User: A phenylalanine stands out at the site I am looking at, on a bacterial carboxymuconolactone decarboxylase family protein. How does my minibinder meet it?

The target sequence: MEKKITETKRLLHYTDKSIKEIAVVAALTAMGTATPQLKVHINAALNVGLTPEEISEIMILMSLYAGFPASLNGTFALKEVLEQRGSKK

The starting binder: SPDALAAFLYSRRSNQQQFLRELANIPNLDQRREAIELALDIARRARERTSDPQIKAQLRDTMVQLARQLREVNRLD

The predicted pose of the binder on its target:
Amino acid sequence: MEKKITETKRLLHYTDKSIKEIAVVAALTAMGTATPQLKVHINAALNVGLTPEEISEIMILMSLYAGFPASLNGTFALKEVLEQRGSKK
Amino acid sequence: SPDALAAFLYSRRSNQQQFLRELANIPNLDQRREAIELALDIARRARERTSDPQIKAQLRDTMVQLARQLREVNRLD
Repeated sequence: MEKKITETKRLLHYTDKSIKEIAVVAALTAMGTATPQLKVHINAALNVGLTPEEISEIMILMSLYAGFPASLNGTFALKEVLEQRGSKK
Repeated sequence: SPDALAAFLYSRRSNQQQFLRELANIPNLDQRREAIELALDIARRARERTSDPQIKAQLRDTMVQLARQLREVNRLD
């Protein structure tokens, strides 16, 4: 019984921090007025284990709910963060 | 409500026209091309992810206009 509970907890992959960073990235992208803070939280999302593809899906979702300017701004912010991280390998 | 949905869909169209103008006003052709190509990719992926036929049609119209802008950039290059 205790072994089943432990196994179930292992199957839950998202931490509190990663869920928080998803919400913050989505909110900052939709607002569109705080690009430096958006880049900080894109970095934080990557650091807590979100993939570039998962962050890109947030930006696609924003095209449906926040519009193309917000989605494109967020997509450029993601691209810039990835370029900066790639050049610092 | 139906009125809220109509207002949302209308606002989305109005934002599209302003967005297309802002893209066309990017002075550097390489940067303009990159923005248009990213917007096309975003529109294609958004169209794949929605089941709403009105949103799909609006996204198709956006992609047509972005393709026109890409042809203009290529003509100017």

Advisor: The structures and effects described here are all model predictions, untested by experiment. That residue is target F68, and all three binder helices reach it: F19 from the first, I42 and A43 from the second, and L59 from the third. Around it, the target's I60, L64, P69, L72 and F76 form a mostly helical, nonpolar surface, flanked by the charged E57 and K79. Each mutant is compared with the baseline, the best design so far.

User: Binder R12, in helix 1, touches target L64 and hydrogen-bonds to the backbone of S63 and L64. Is the R12→F mutant worse at binding than the baseline?

Advisor: No, it is predicted to be about equivalent. The ring keeps the L64 contact without the hydrogen bonds, so nonpolar packing may offset their loss. The baseline stays.

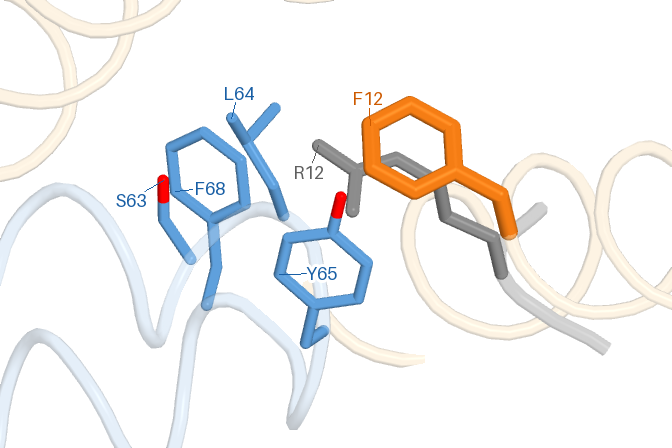
R12→F, with the old side chain gray, the new one orange, and target S63, L64, Y65 and F68 blue. These views use one predicted model apiece and draw its polar contacts as dashes; the description keeps to bonds found in a majority of the models.

User: Binder R45, in helix 2, hydrogen-bonds to target S56, pairs with E57 and touches I60. Binder T62, in helix 3, has no steady contact. Does R45→G/T62→H leave binding intact?

Advisor: Yes, and predicted binding improves, making this the baseline. G45 only grazes target I60, while H62 reaches F68. The added ring contact may outweigh the lost polar bonds, though neither mutation is seen alone.

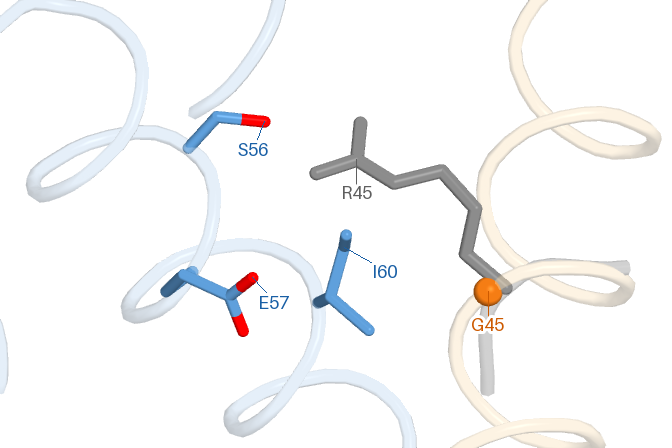
R45→G beside target S56, E57 and I60.

User: Binder F19 lies against target F68, P69 and L72, and binder H62 against F68. Briefly: F19→L/H62→I and binding?

Advisor: Severely impaired in the prediction, with no reliable bound arrangement. Removing two rings from around target F68 may be the cause. Neither mutation is kept.

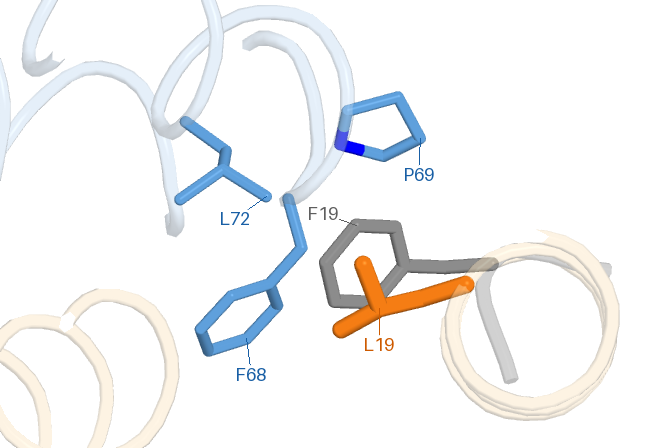
F19→L beside target F68, P69 and L72.

User: Binder E34, in helix 2, touches target F76, while F19 covers that same patch around F68. Is F19→Y/E34→D worse than the baseline?

Advisor: Yes, it is predicted to be far worse, and cannot be placed confidently. The hydroxyl may suit the nonpolar patch poorly, or the shorter aspartate may fall short of F76.

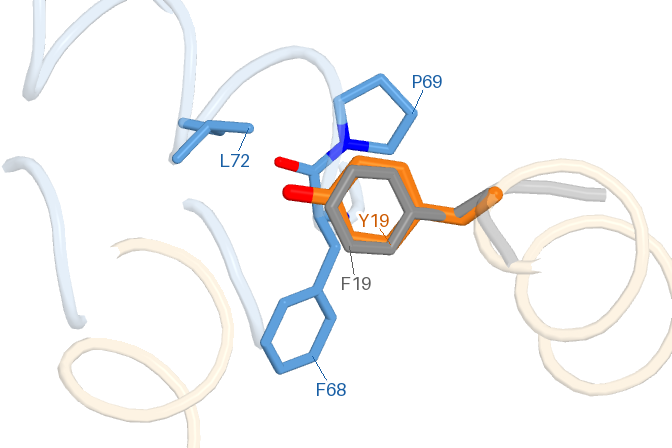
F19→Y laid onto the earlier design's pose, with target F68, P69 and L72.

User: Binder I42 touches target F68, S71 and L72, overlapping F19's patch. Does F19→N/I42→L leave binding intact?

Advisor: Yes, predicted binding is essentially untouched, and the baseline stays. N19 loses target L72, but L42 adds M59 and I60, and binder N15, Q18 and E22 pick up target G67 or P69. These gains may compensate for the missing ring.

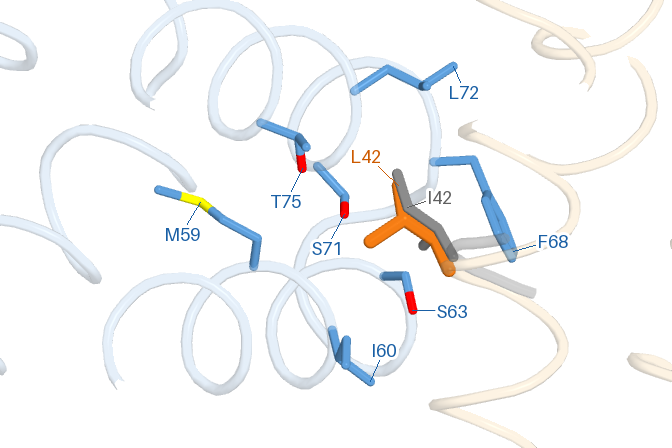
I42→L among target M59, I60, F68, S71 and L72.

User: In this baseline, binder R12 touches target L64 and bonds to its backbone. Briefly: R12→F and binding now?

Advisor: It improves predicted binding and is carried forward. F12 touches both target L64 and F68. The same mutation was neutral before R45→G/T62→H, which suggests that this background helps the ring reach F68.

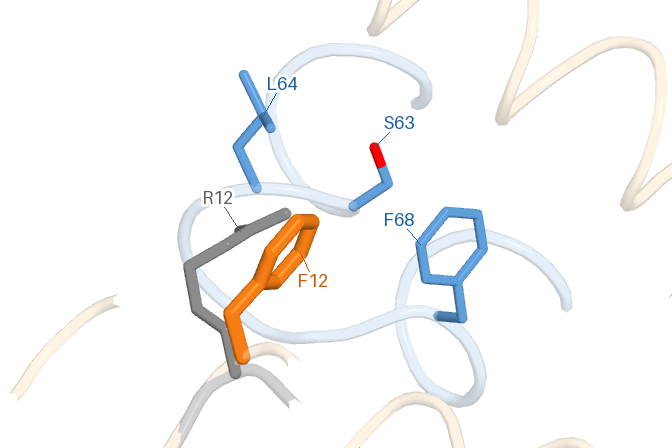
R12→F beside target S63, L64 and F68.

User: Binder Q16, in helix 1, touches target F68, and binder A46, in helix 2, touches L64. Is Q16→V/A46→F worse than the baseline?

Advisor: Yes, far worse by prediction, with no dependable complex. A ring may not fit where alanine sits, and valine is less suited to a helix than glutamine.

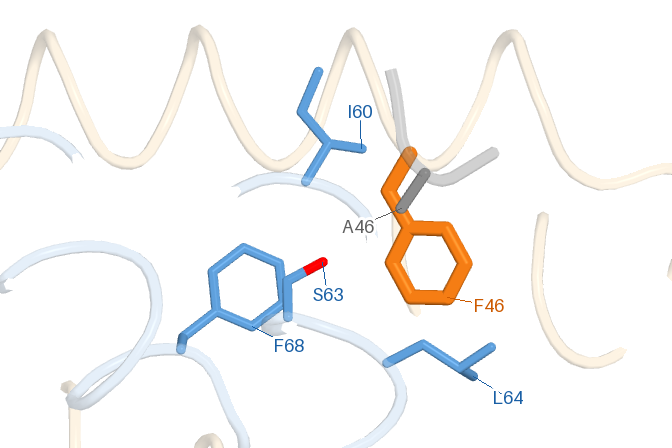
A46→F beside target I60, S63, L64 and F68.

User: Binder A43 sits against target F68. Does A43→R leave binding intact?

Advisor: No, it greatly impairs predicted binding, and no convincing placement emerges. A long, charged side chain probably cannot fit the space a methyl group fills beside F68.

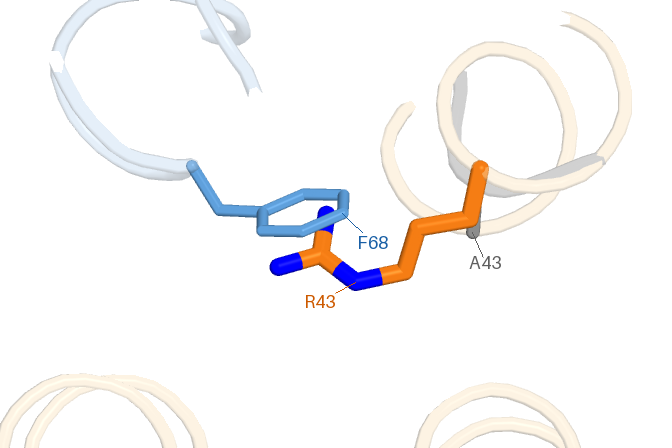
A43→R laid onto the earlier design's pose, with target F68.

User: Binder E34 touches target F76 and now pairs with K79, while binder G45 grazes I60. Briefly: E34→I/G45→P and binding?

Advisor: A large predicted loss. I34 keeps F76 without the salt bridge and P45 touches I60, but binder N15, Q16 and A46 lose contacts. Proline may distort helix 2, and the lost charge may add to the cost.

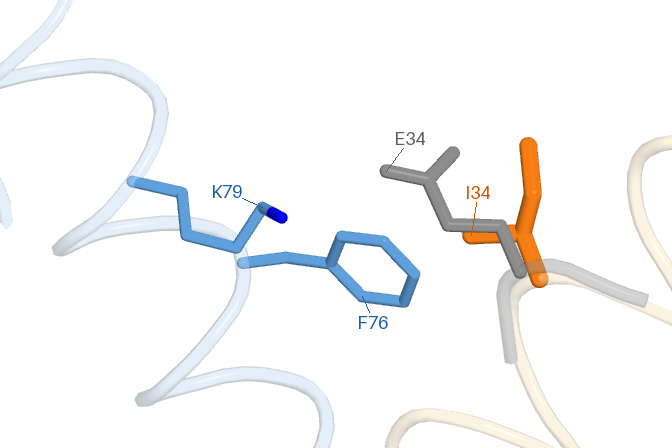
E34→I beside target F76 and K79.

User: Binder I42 meets target F68, S71 and L72, and G45 just brushes I60. Is I42→L/G45→Y worse than the baseline?

Advisor: Yes, it is modelled as far worse, with no trustworthy pose. Since L42 was tolerated alongside N19, the bulky tyrosine is the likelier cause, though it is not isolated.

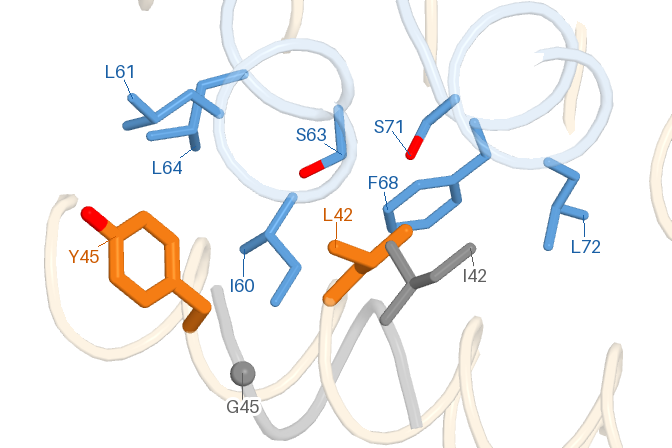
I42→L/G45→Y among target I60, L64, F68, S71 and L72.

User: Binder Q16 rests on target F68, and E34 on F76 and K79. Does Q16→L/E34→M leave binding intact?

Advisor: No, expected binding falls sharply and the binder's position becomes uncertain. Methionine cannot pair with K79, and leucine lacks glutamine's polar tip; either could matter.

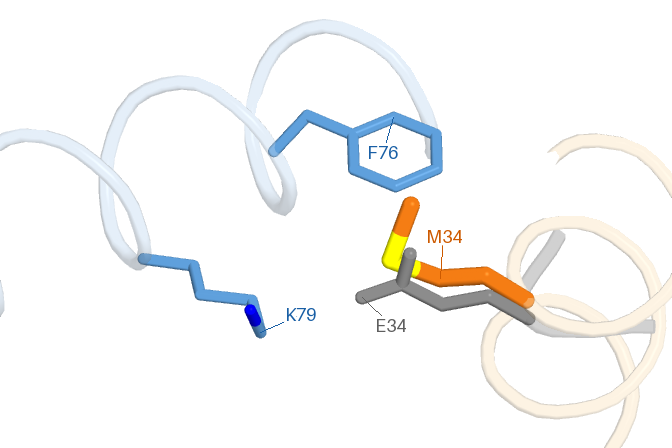
E34→M beside target F76 and K79.

User: Binder F19 covers target F68, P69 and L72, and A43 also meets F68. Briefly: F19→N/A43→S and binding?

Advisor: Predicted binding is much weaker. Both new residues touch F68, but position 19 loses P69 and L72. N19 was tolerated with L42, so it may lack compensation here, or serine may be too polar beside F68.

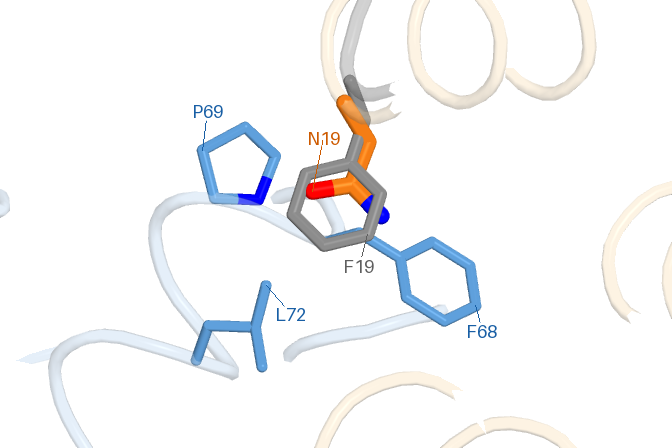
F19→N beside target F68, P69 and L72.

User: Binder F12 touches target L64 and F68, and binder A35, in helix 2, touches F76. Is F12→Y/A35→I worse than the baseline?

Advisor: Yes, by a wide predicted margin. I35 keeps F76 and binder A39 gains target L72, but Y12 has no steady contact, and binder N15 and Q16 lose their links to F68. The hydroxyl or the bulkier I35 may shift helix 1 away.

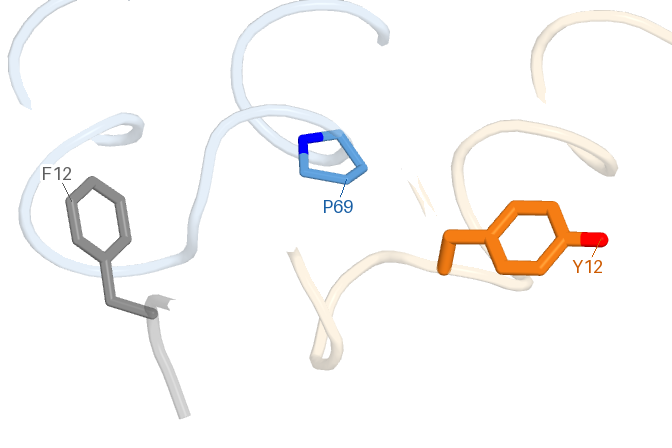
F12→Y near target P69, with the old binder laid onto the new pose.

User: Binder N15, in helix 1, touches the target's loop residue G67 and bonds to F68's backbone. Binder L38, in helix 2, meets target L72, T75 and F76. Does N15→S/L38→I leave binding intact?

Advisor: Yes, computed binding is about the same, so the baseline stands. I38 keeps those partners, while S15 loses steady contact, binder Q16 loses F68 and I42 loses L72. The N15 hydrogen bond seems dispensable, unless I38 offsets its loss.

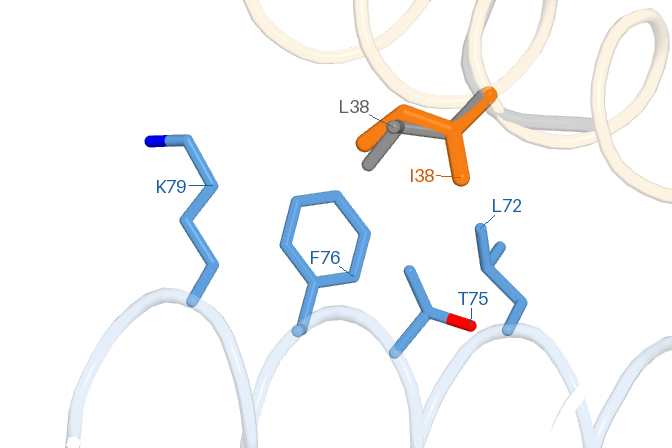
L38→I beside target L72, T75, F76 and K79.

User: Binder A35 rests against target F76. Briefly: A35→S and binding?

Advisor: Improved in the prediction, so S35 joins the baseline. It still touches F76, and the contacts do not explain the gain.

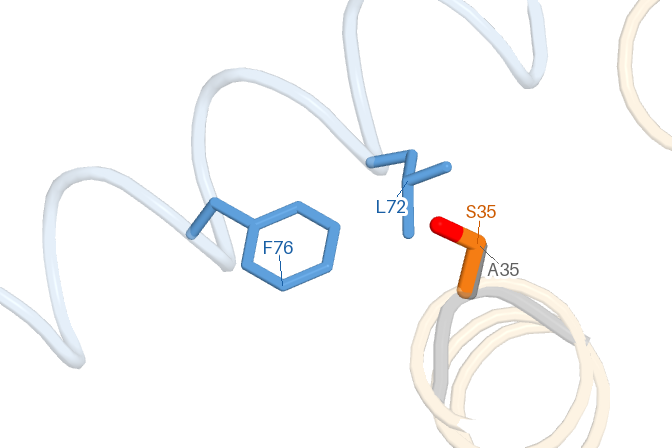
A35→S beside target L72 and F76.

User: Binder E34 touches target F76, while binder R49, in helix 2, forms a salt bridge with E57 and touches I60. Is E34→K/R49→H worse than the baseline?

Advisor: Yes, it is predicted to be far worse. K34 hardly reaches F76, H49 keeps I60 but trades the salt bridge for a hydrogen bond, and binder Q16 loses F68. Weaker attraction to E57 and repulsion from target K79 are both plausible.

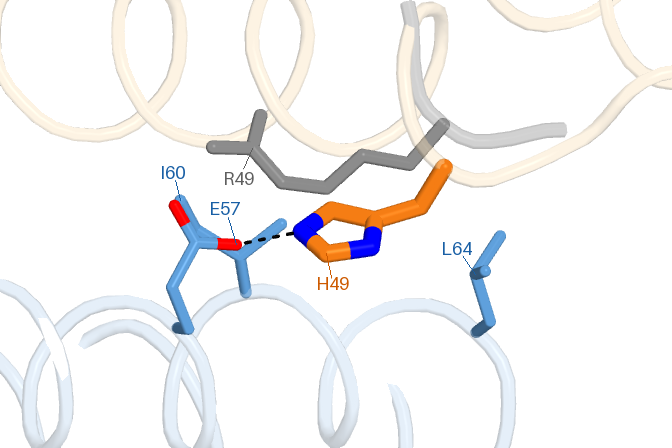
R49→H beside target E57, I60 and L64.

User: Binder Q31, in helix 2, has no steady contact, and L38 meets target L72, T75, F76 and K79. Does Q31→R/L38→I leave binding intact?

Advisor: Yes, and modelled binding improves, so both are kept. I38 has the same partners, R31 finds no steady one, and binder I42 loses L72. These contacts leave the gain unexplained.

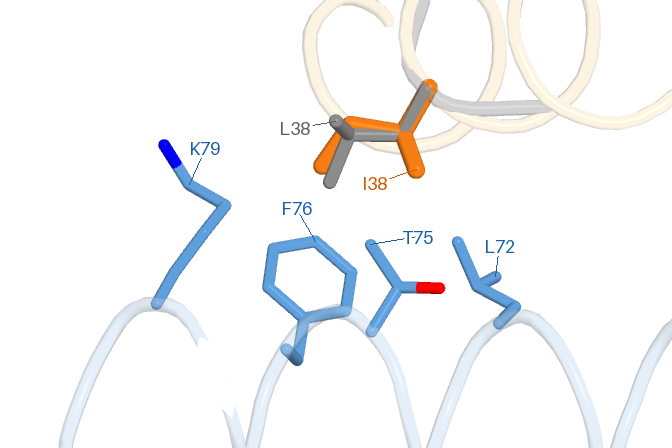
L38→I against target L72, T75, F76 and K79.

User: Binder D41, in helix 2, makes no lasting contact, and I42 now touches target F68 and S71. Briefly: D41→G/I42→L and binding?

Advisor: Predicted binding improves, and this becomes the baseline. L42 gives up F68, keeps S71 and reaches target M59 and I60, while binder S35 gains L72. Leucine's shape may suit that nonpolar spot better, but its effect cannot be separated from that of G41.

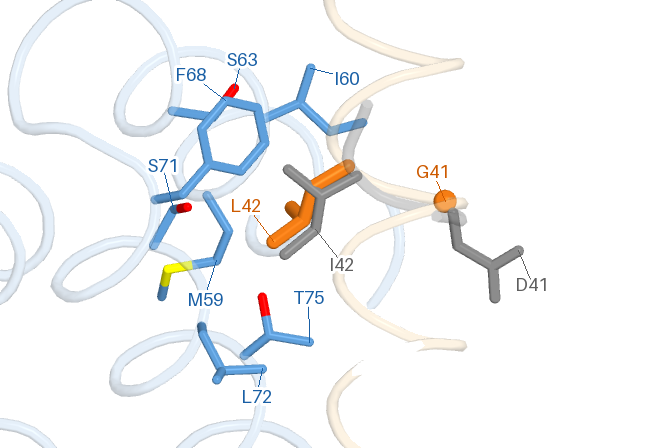
D41→G/I42→L near target M59, I60, F68, S71 and L72.

User: Which design is best overall?

Advisor: That last baseline, which is predicted to bind far better than the start and has a confidently modelled interface. It carries R12→F/Q31→R/A35→S/L38→I/D41→G/I42→L/R45→G/T62→H.

Its sequence: SPDALAAFLYSFRSNQQQFLRELANIPNLDRRRESIEIALGLARGARERTSDPQIKAQLRDHMVQLARQLREVNRLD

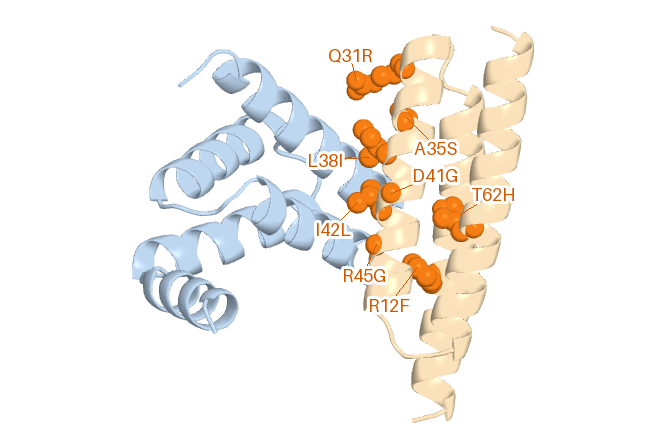
The final complex, with the target pale blue, the binder pale orange and the side chains that differ from the start as orange spheres.

User: What does this target want from a binder?

Advisor: The predictions favor enclosing target F68 with rings at binder F12, F19 and H62, supported by Q16, L59 and a small A43. They favor branched nonpolar side chains along helix 2, with I38 on target L72, T75 and F76, and L42 on M59 and I60. Small residues suit binder positions 35, 45 and 46, with serine preferred to alanine at 35. At the edges, binder E34 and R49 complement the charges of target K79 and E57, and binder R31 ends up against F76.

The clearest thing to avoid is arginine at binder position 43. Other warnings come from paired mutations and are less certain: tyrosine at 12 or 19, nonpolar replacements at 16, bulk at 35, 45 or 46, proline at 45, and loss of the edge salt bridges. Background matters too, since R12→F is predicted to be neutral in one design and helpful in another.